# Editing a nanobody against FliT

The target is FliT, a flagellar biosynthesis regulatory protein from Erwiniaceae. The site is a mostly helical surface, where hydrophobic side chains lie beside charged and polar ones.

Target sequence: MSHLPHVFETYQHLLSLSQNMLRLANDGEWDALIATEVDYVSAVEKMALVTQKHSLSDRTLQQIRPVLRHLIDNETEVKRLLQQRQDELSRLIAGSTTQRNVLHAYGNLSGQLLMPHDHN

Starting nanobody (VHH, 126 residues): QVQLVESGGGLVQAGGSLRLSCAVSGRTSDIHAIGWFRQAPGKEREFVATIYESLGLILYADSVKGRFTISRDTAKNMVFLQMNSLKIEDTALYYCAVEVYGSKSGGDNGDDFDYWGQGTQVTVSS

Predicted starting complex, target first:
């Protein structure tokens, strides 16, 4: 019984979302990035369940490890671009209550888009 | 800069159990993947188990599934590999390794992990 087409399909979908989010972040389309975040988080959860549910061979695992690295590289760059945006807004608004609300929203988005990251 | 020190290796009879530990120090907040690899004499280093923190994913090599368990104690900066039902073919030098955010892996680095420990020997006898 082969589960390979379903597994690869799941990873390819996730990679497509990740690449689109990176493009949106590079283009400064922040509202569209936020709108895409729900799909990305859901796709990561599905990928993790599919990977753990199936008994994948070592060869298959070797094939998906480069995809995992690519996803993480994209997450890293999206986080970097979001941090740059937060820093820019902080300098422009300087200490206002509005600035604190905006920075909080961007900080929450960064955590949601790239999966809950335990900073503990 | 991350430093890794493995311990817990030794000689064990086939069918036995052993628990490896990896003490992690330095800039640990940048770690997004941590895992165990092994190398037997005359063989290439092979993947054993990895935790991908940012993805909530744990992977095991097919040869160790159901027998080995990787775990992490983030508060103590420790990573463990519980090895049960050991076989003679599990004999190898076991390495702890980490991958950090923002690293640039070269195309000739087969494993893409950034920092490696010096290894701890596991020898399984019949």

Numbering runs sequentially along each chain, not by an antibody scheme. Every structure and outcome here is computed, and none is measured.

At the start, the binder's CDR2 covers target M47, A48, T51, L68 and I72, while its CDR3 reaches target R65, R69, I72 and T76. Each trial edits the binder and is compared with the template, meaning the best design so far.

## Trial 1: D112E

The D112E variant is predicted to perform on par with the template. This CDR3 residue only grazes target R69, with or without the extra methylene. Binder D111 loses its backbone hydrogen bond to target R65 at no apparent cost. The template stays.

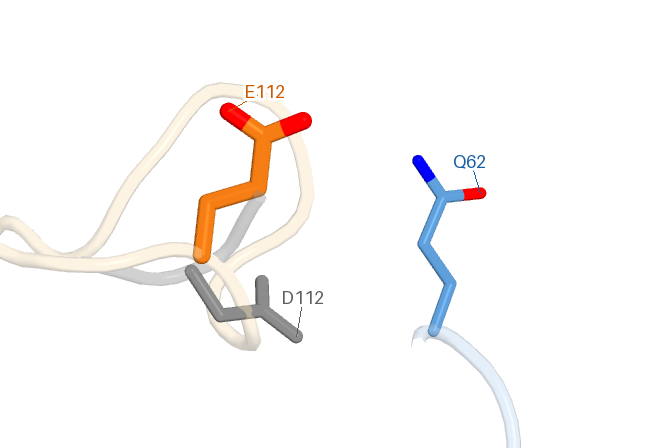
D112E near target Q62, with the old binder overlaid on the new pose, the old side chain in gray, the new in orange and the target residue in blue. Each close-up shows one of several predicted models, with close polar atoms joined by dashes; the text goes by what most predictions agree on, which may be fewer bonds.

## Trial 2: Y101P

Y101P shows better predicted binding and becomes the template. In CDR3, the tyrosine rests on target I72 and T76, whereas proline just brushes D73 and T76. The gains come elsewhere: binder H32 hydrogen-bonds to target T76, and binder L55 and L59 meet target V44 and L61, respectively. A smaller, stiffer residue may let the neighboring loops settle closer.

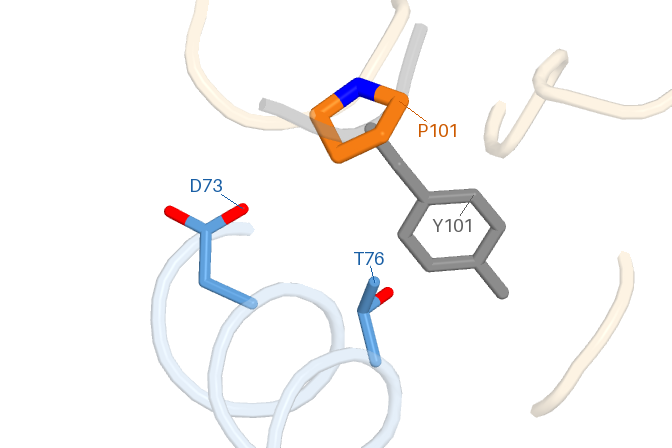
Y101P with target D73 and T76, the old binder overlaid on the new pose.

## Trial 3: D112E

On the new template, D112E is computed to be neutral for binding. Aspartate now has a salt bridge to target R65 and a backbone hydrogen bond to R69, while glutamate only skims both. Binder L59 also leaves target L61. These losses don't explain the level result, and the edit is not kept.

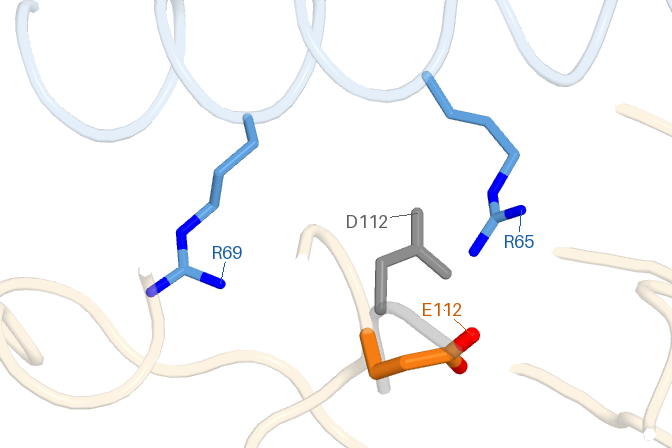
D112E with target R65 and R69.

## Trial 4: L55P

It would seem that L55P lowers predicted affinity. This CDR2 leucine sits against target V44, M47, L68 and I72, but proline keeps only a faint touch on V44. The pose shifts, and binder L57, D62 and D112 change or lose contacts. Proline probably cannot fill the hydrophobic patch and may also distort the loop, so leucine stays.

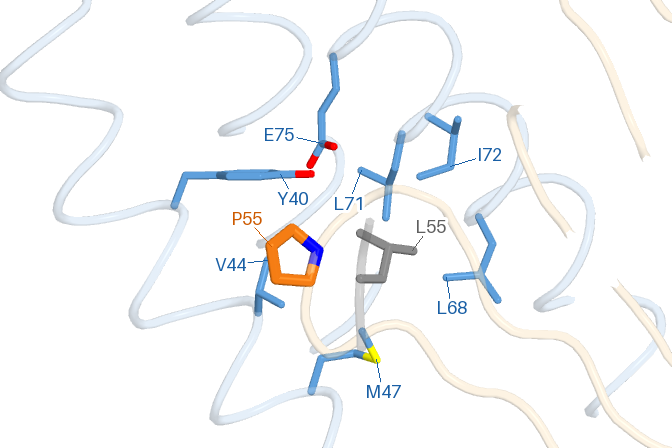
L55P among target Y40, V44, M47, L68, L71, I72 and E75.

## Trial 5: V100E

Versus the template, V100E is predicted to be an equally good binder. Both side chains at this CDR3 position hardly reach target R69, so the added charge finds no salt bridge. Binder G102 gains a backbone hydrogen bond to target D73, while binder H32 loses its bond to target T76. The template is unchanged.

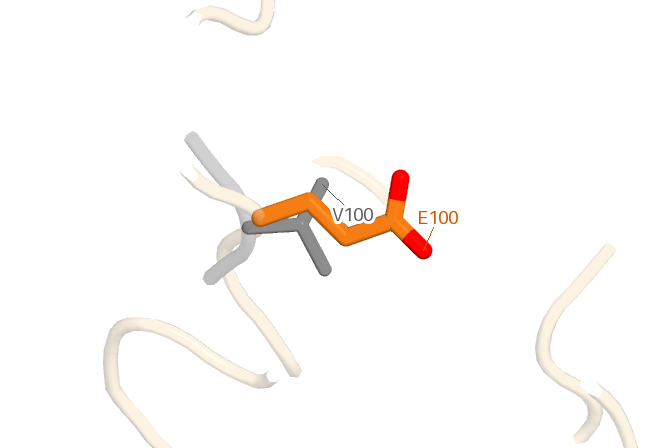
V100E, with no target residue close enough to draw.

## Trial 6: S103R+G106R

In the model, S103R+G106R leaves binding as it is. Both CDR3 positions start with only marginal contact to target R69. Binder R103 adds a backbone hydrogen bond to it, which needs no arginine side chain, and binder R106 stays peripheral. Neither edit is carried forward.

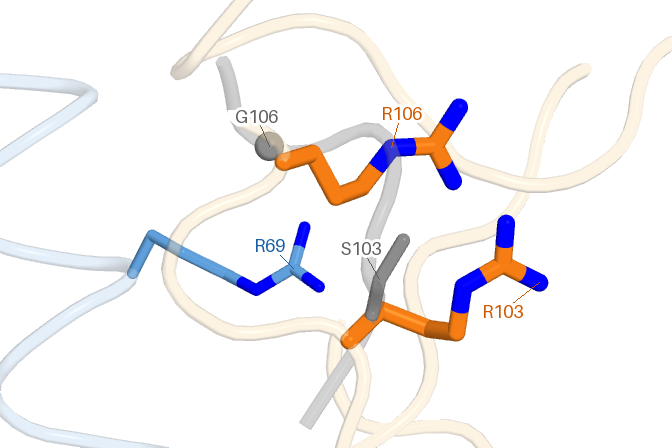
S103R+G106R beside target R69, the old binder overlaid on the new pose.

## Trial 7: G56L

The G56L variant is predicted to outperform the template, and replaces it. The CDR2 glycine scarcely meets target A48, whereas leucine lies against V44 and E45, plausibly covering exposed helix surface. Binder L55 trades target V44 for L71. Binder Y52 gains a hydrogen bond to target R65, and binder D62 gains one to the backbone of target D58.

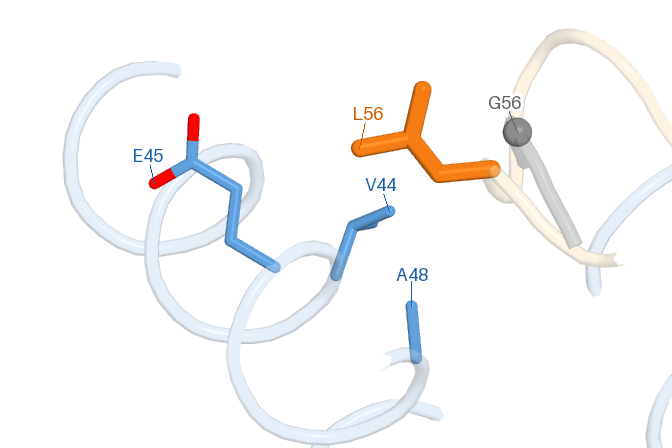
G56L with target V44, E45 and A48.

## Trial 8: Y52K

Y52K shows far poorer predicted binding and is dropped. The CDR2 tyrosine rests on target L68 and hydrogen-bonds to R65. With lysine, the model finds no reliable pose, so there are no new contacts to read. Losing the ring and placing a positive charge near an arginine are both plausible causes.

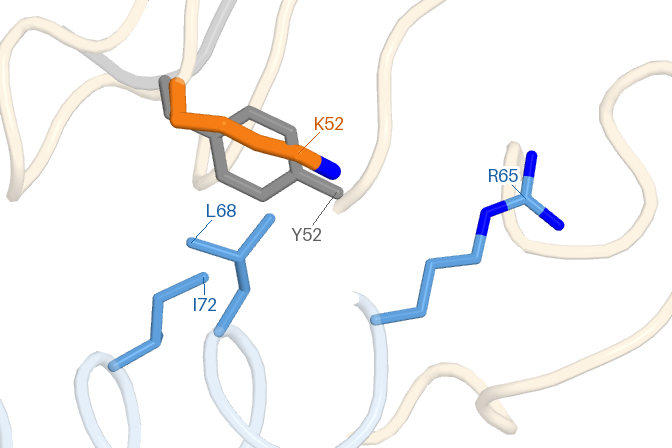
Y52K with target R65, L68 and I72.

## Trial 9: L56W+G102D

The predicted effect of L56W+G102D is unfavorable. Tryptophan keeps target E45 but exchanges V44 for V41 and H119. In CDR3, where glycine has no stable contact, D102 just reaches target D73. Binder F47 and Y52 both lose target R65. Either the bulky ring or the meeting of like charges could be responsible, and neither edit is kept.

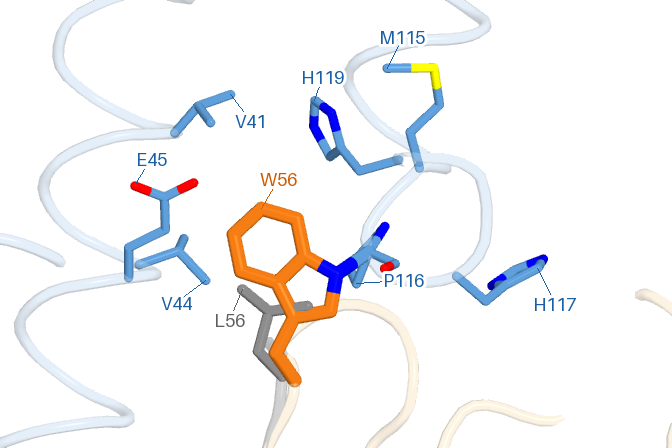
L56W with target V41, V44, E45, M115, P116, H117 and H119.

## Trial 10: E99M+D112E

E99M+D112E appears to raise predicted affinity, and becomes the template. In CDR3, E99 by now only grazes target R69, whereas methionine packs against it. D112 packs and forms a salt bridge with target R69; E112 does both with R65 and holds R69 through a backbone hydrogen bond. Binder D114 takes over the R69 salt bridge.

Engaging both arginines may outweigh the losses: binder Y52's hydrogen bond, and binder L56's packing on target V44 and E45. D112E alone is neutral on earlier templates, but E99M is never tried alone, so the credit goes to the pair.

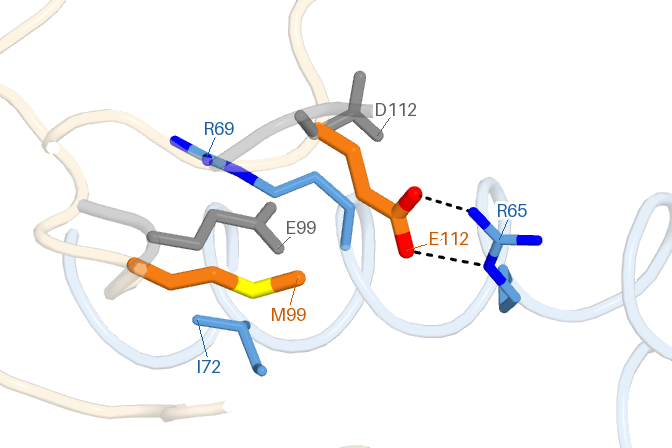
E99M+D112E with target R65, R69 and I72.

## Trial 11: L55I

Compared with the template, L55I is predicted to be the weaker binder. Leucine spans target V44, L68 and I72, while isoleucine holds only V44. The two are similarly hydrophobic, so shape probably matters: branching nearer the backbone seems to cost reach. As with proline, coverage of the patch shrinks, and leucine stays.

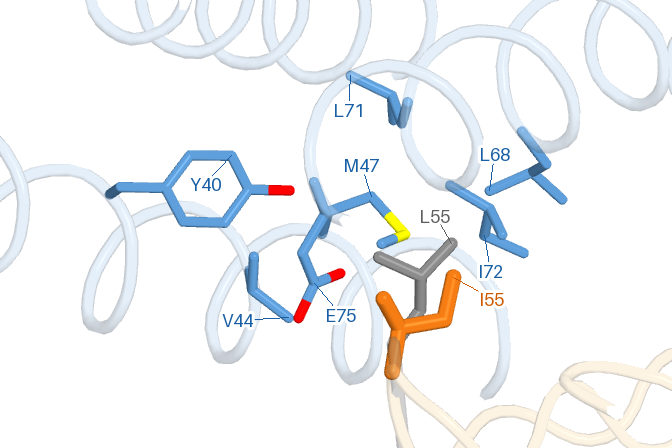
L55I among target Y40, V44, M47, L68, L71, I72 and E75.

## Trial 12: Y52L+L56I

Y52L+L56I greatly weakens predicted binding and is discarded. In the template, binder Y52 lies on target L68 and I72, while binder L56 only brushes A48 and Q52. The variant has no trustworthy pose. Given Y52K, losing the aromatic ring is the likelier cause, though L56I may contribute.

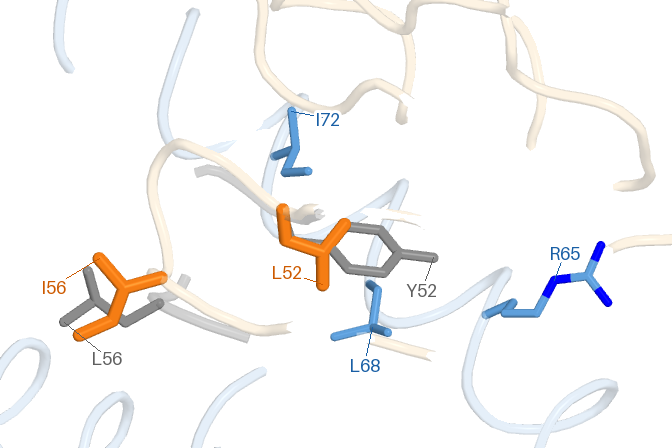
Y52L+L56I with target R65, L68 and I72, the variant overlaid on the template's pose.

## Trial 13: F113W

The F113W variant is modelled as level with the template. Either CDR3 ring makes only glancing contact with target R69. Binder L56 regains target V44 and E45, and binder F47 meets target L61, but binder Y52 loses target I72. These shifts may cancel, and the template stays.

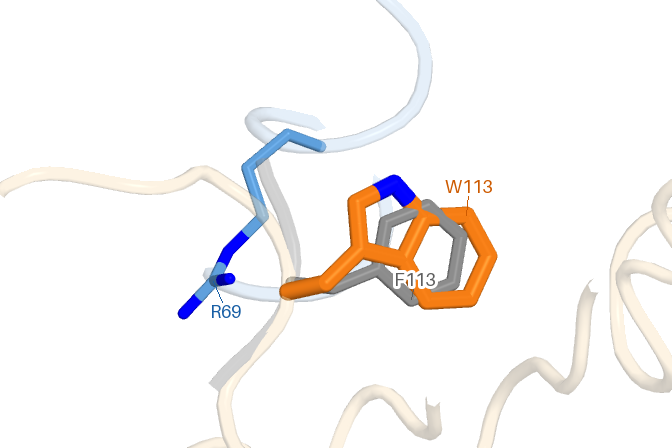
F113W beside target R69.

## Trial 14: L59R+K104S

L59R+K104S shows much poorer predicted binding and is not kept. L59 in CDR2 sits on target L61 and L68, while K104 in CDR3 has no lasting target contact. No dependable pose emerges for the variant. Putting a charge against those leucines is the more plausible problem, although neither edit is tried alone.

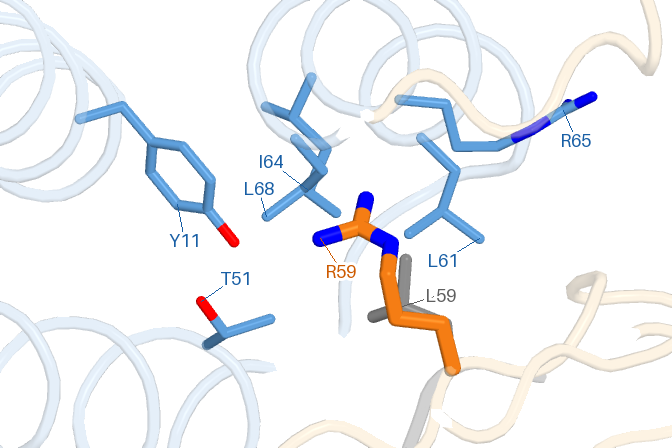
L59R with target Y11, T51, L61, I64, R65 and L68, the variant overlaid on the template's pose.

## Trial 15: I58V

I58V is computed to be neutral for binding. Both side chains at this CDR2 position only skim target Q52, so trimming a methyl group changes little. The template stays.

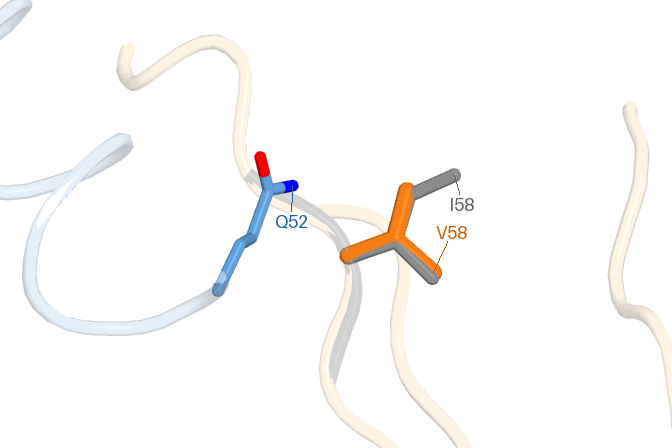
I58V beside target Q52.

## The final design

The best design carries G56L+E99M+Y101P+D112E. It is predicted to bind far better than the start, and its modelled interface is confident.

Final sequence: QVQLVESGGGLVQAGGSLRLSCAVSGRTSDIHAIGWFRQAPGKEREFVATIYESLLLILYADSVKGRFTISRDTAKNMVFLQMNSLKIEDTALYYCAVMVPGSKSGGDNGDEFDYWGQGTQVTVSS

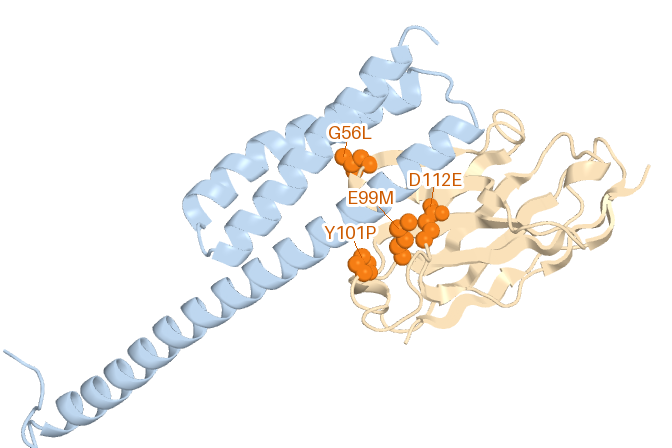
The whole final complex, with the target pale blue, the binder pale orange and side chains that differ from the start as orange spheres.

## What this target wants

The predictions favor a hydrophobic CDR2 core. Binder Y52 covers target L68 and I72, and binder L55 spans target V44, L68 and I72. Binder L57 lies along target M47, A48, T51, Q52 and L68, and binder L59 sits on target L61 and L68. At the rim, binder S54 hydrogen-bonds to target E75, though neither it nor L57 is varied. Leucine beats glycine at binder position 56, although its contacts come and go.

In CDR3, the predictions favor proline at 101, beside target I72 and T76. They also favor M99 together with E112, an arrangement in which methionine packs on target R69 while binder E112 and D114 pair with target R65 and R69, respectively.

They argue against replacing binder Y52 or putting proline or isoleucine at 55. Arginine at 59 and tryptophan at 56 are also suspect, though each is seen only alongside another edit. The edits tried at peripheral binder positions 58, 100, 103, 106 and 113 bring no predicted gain.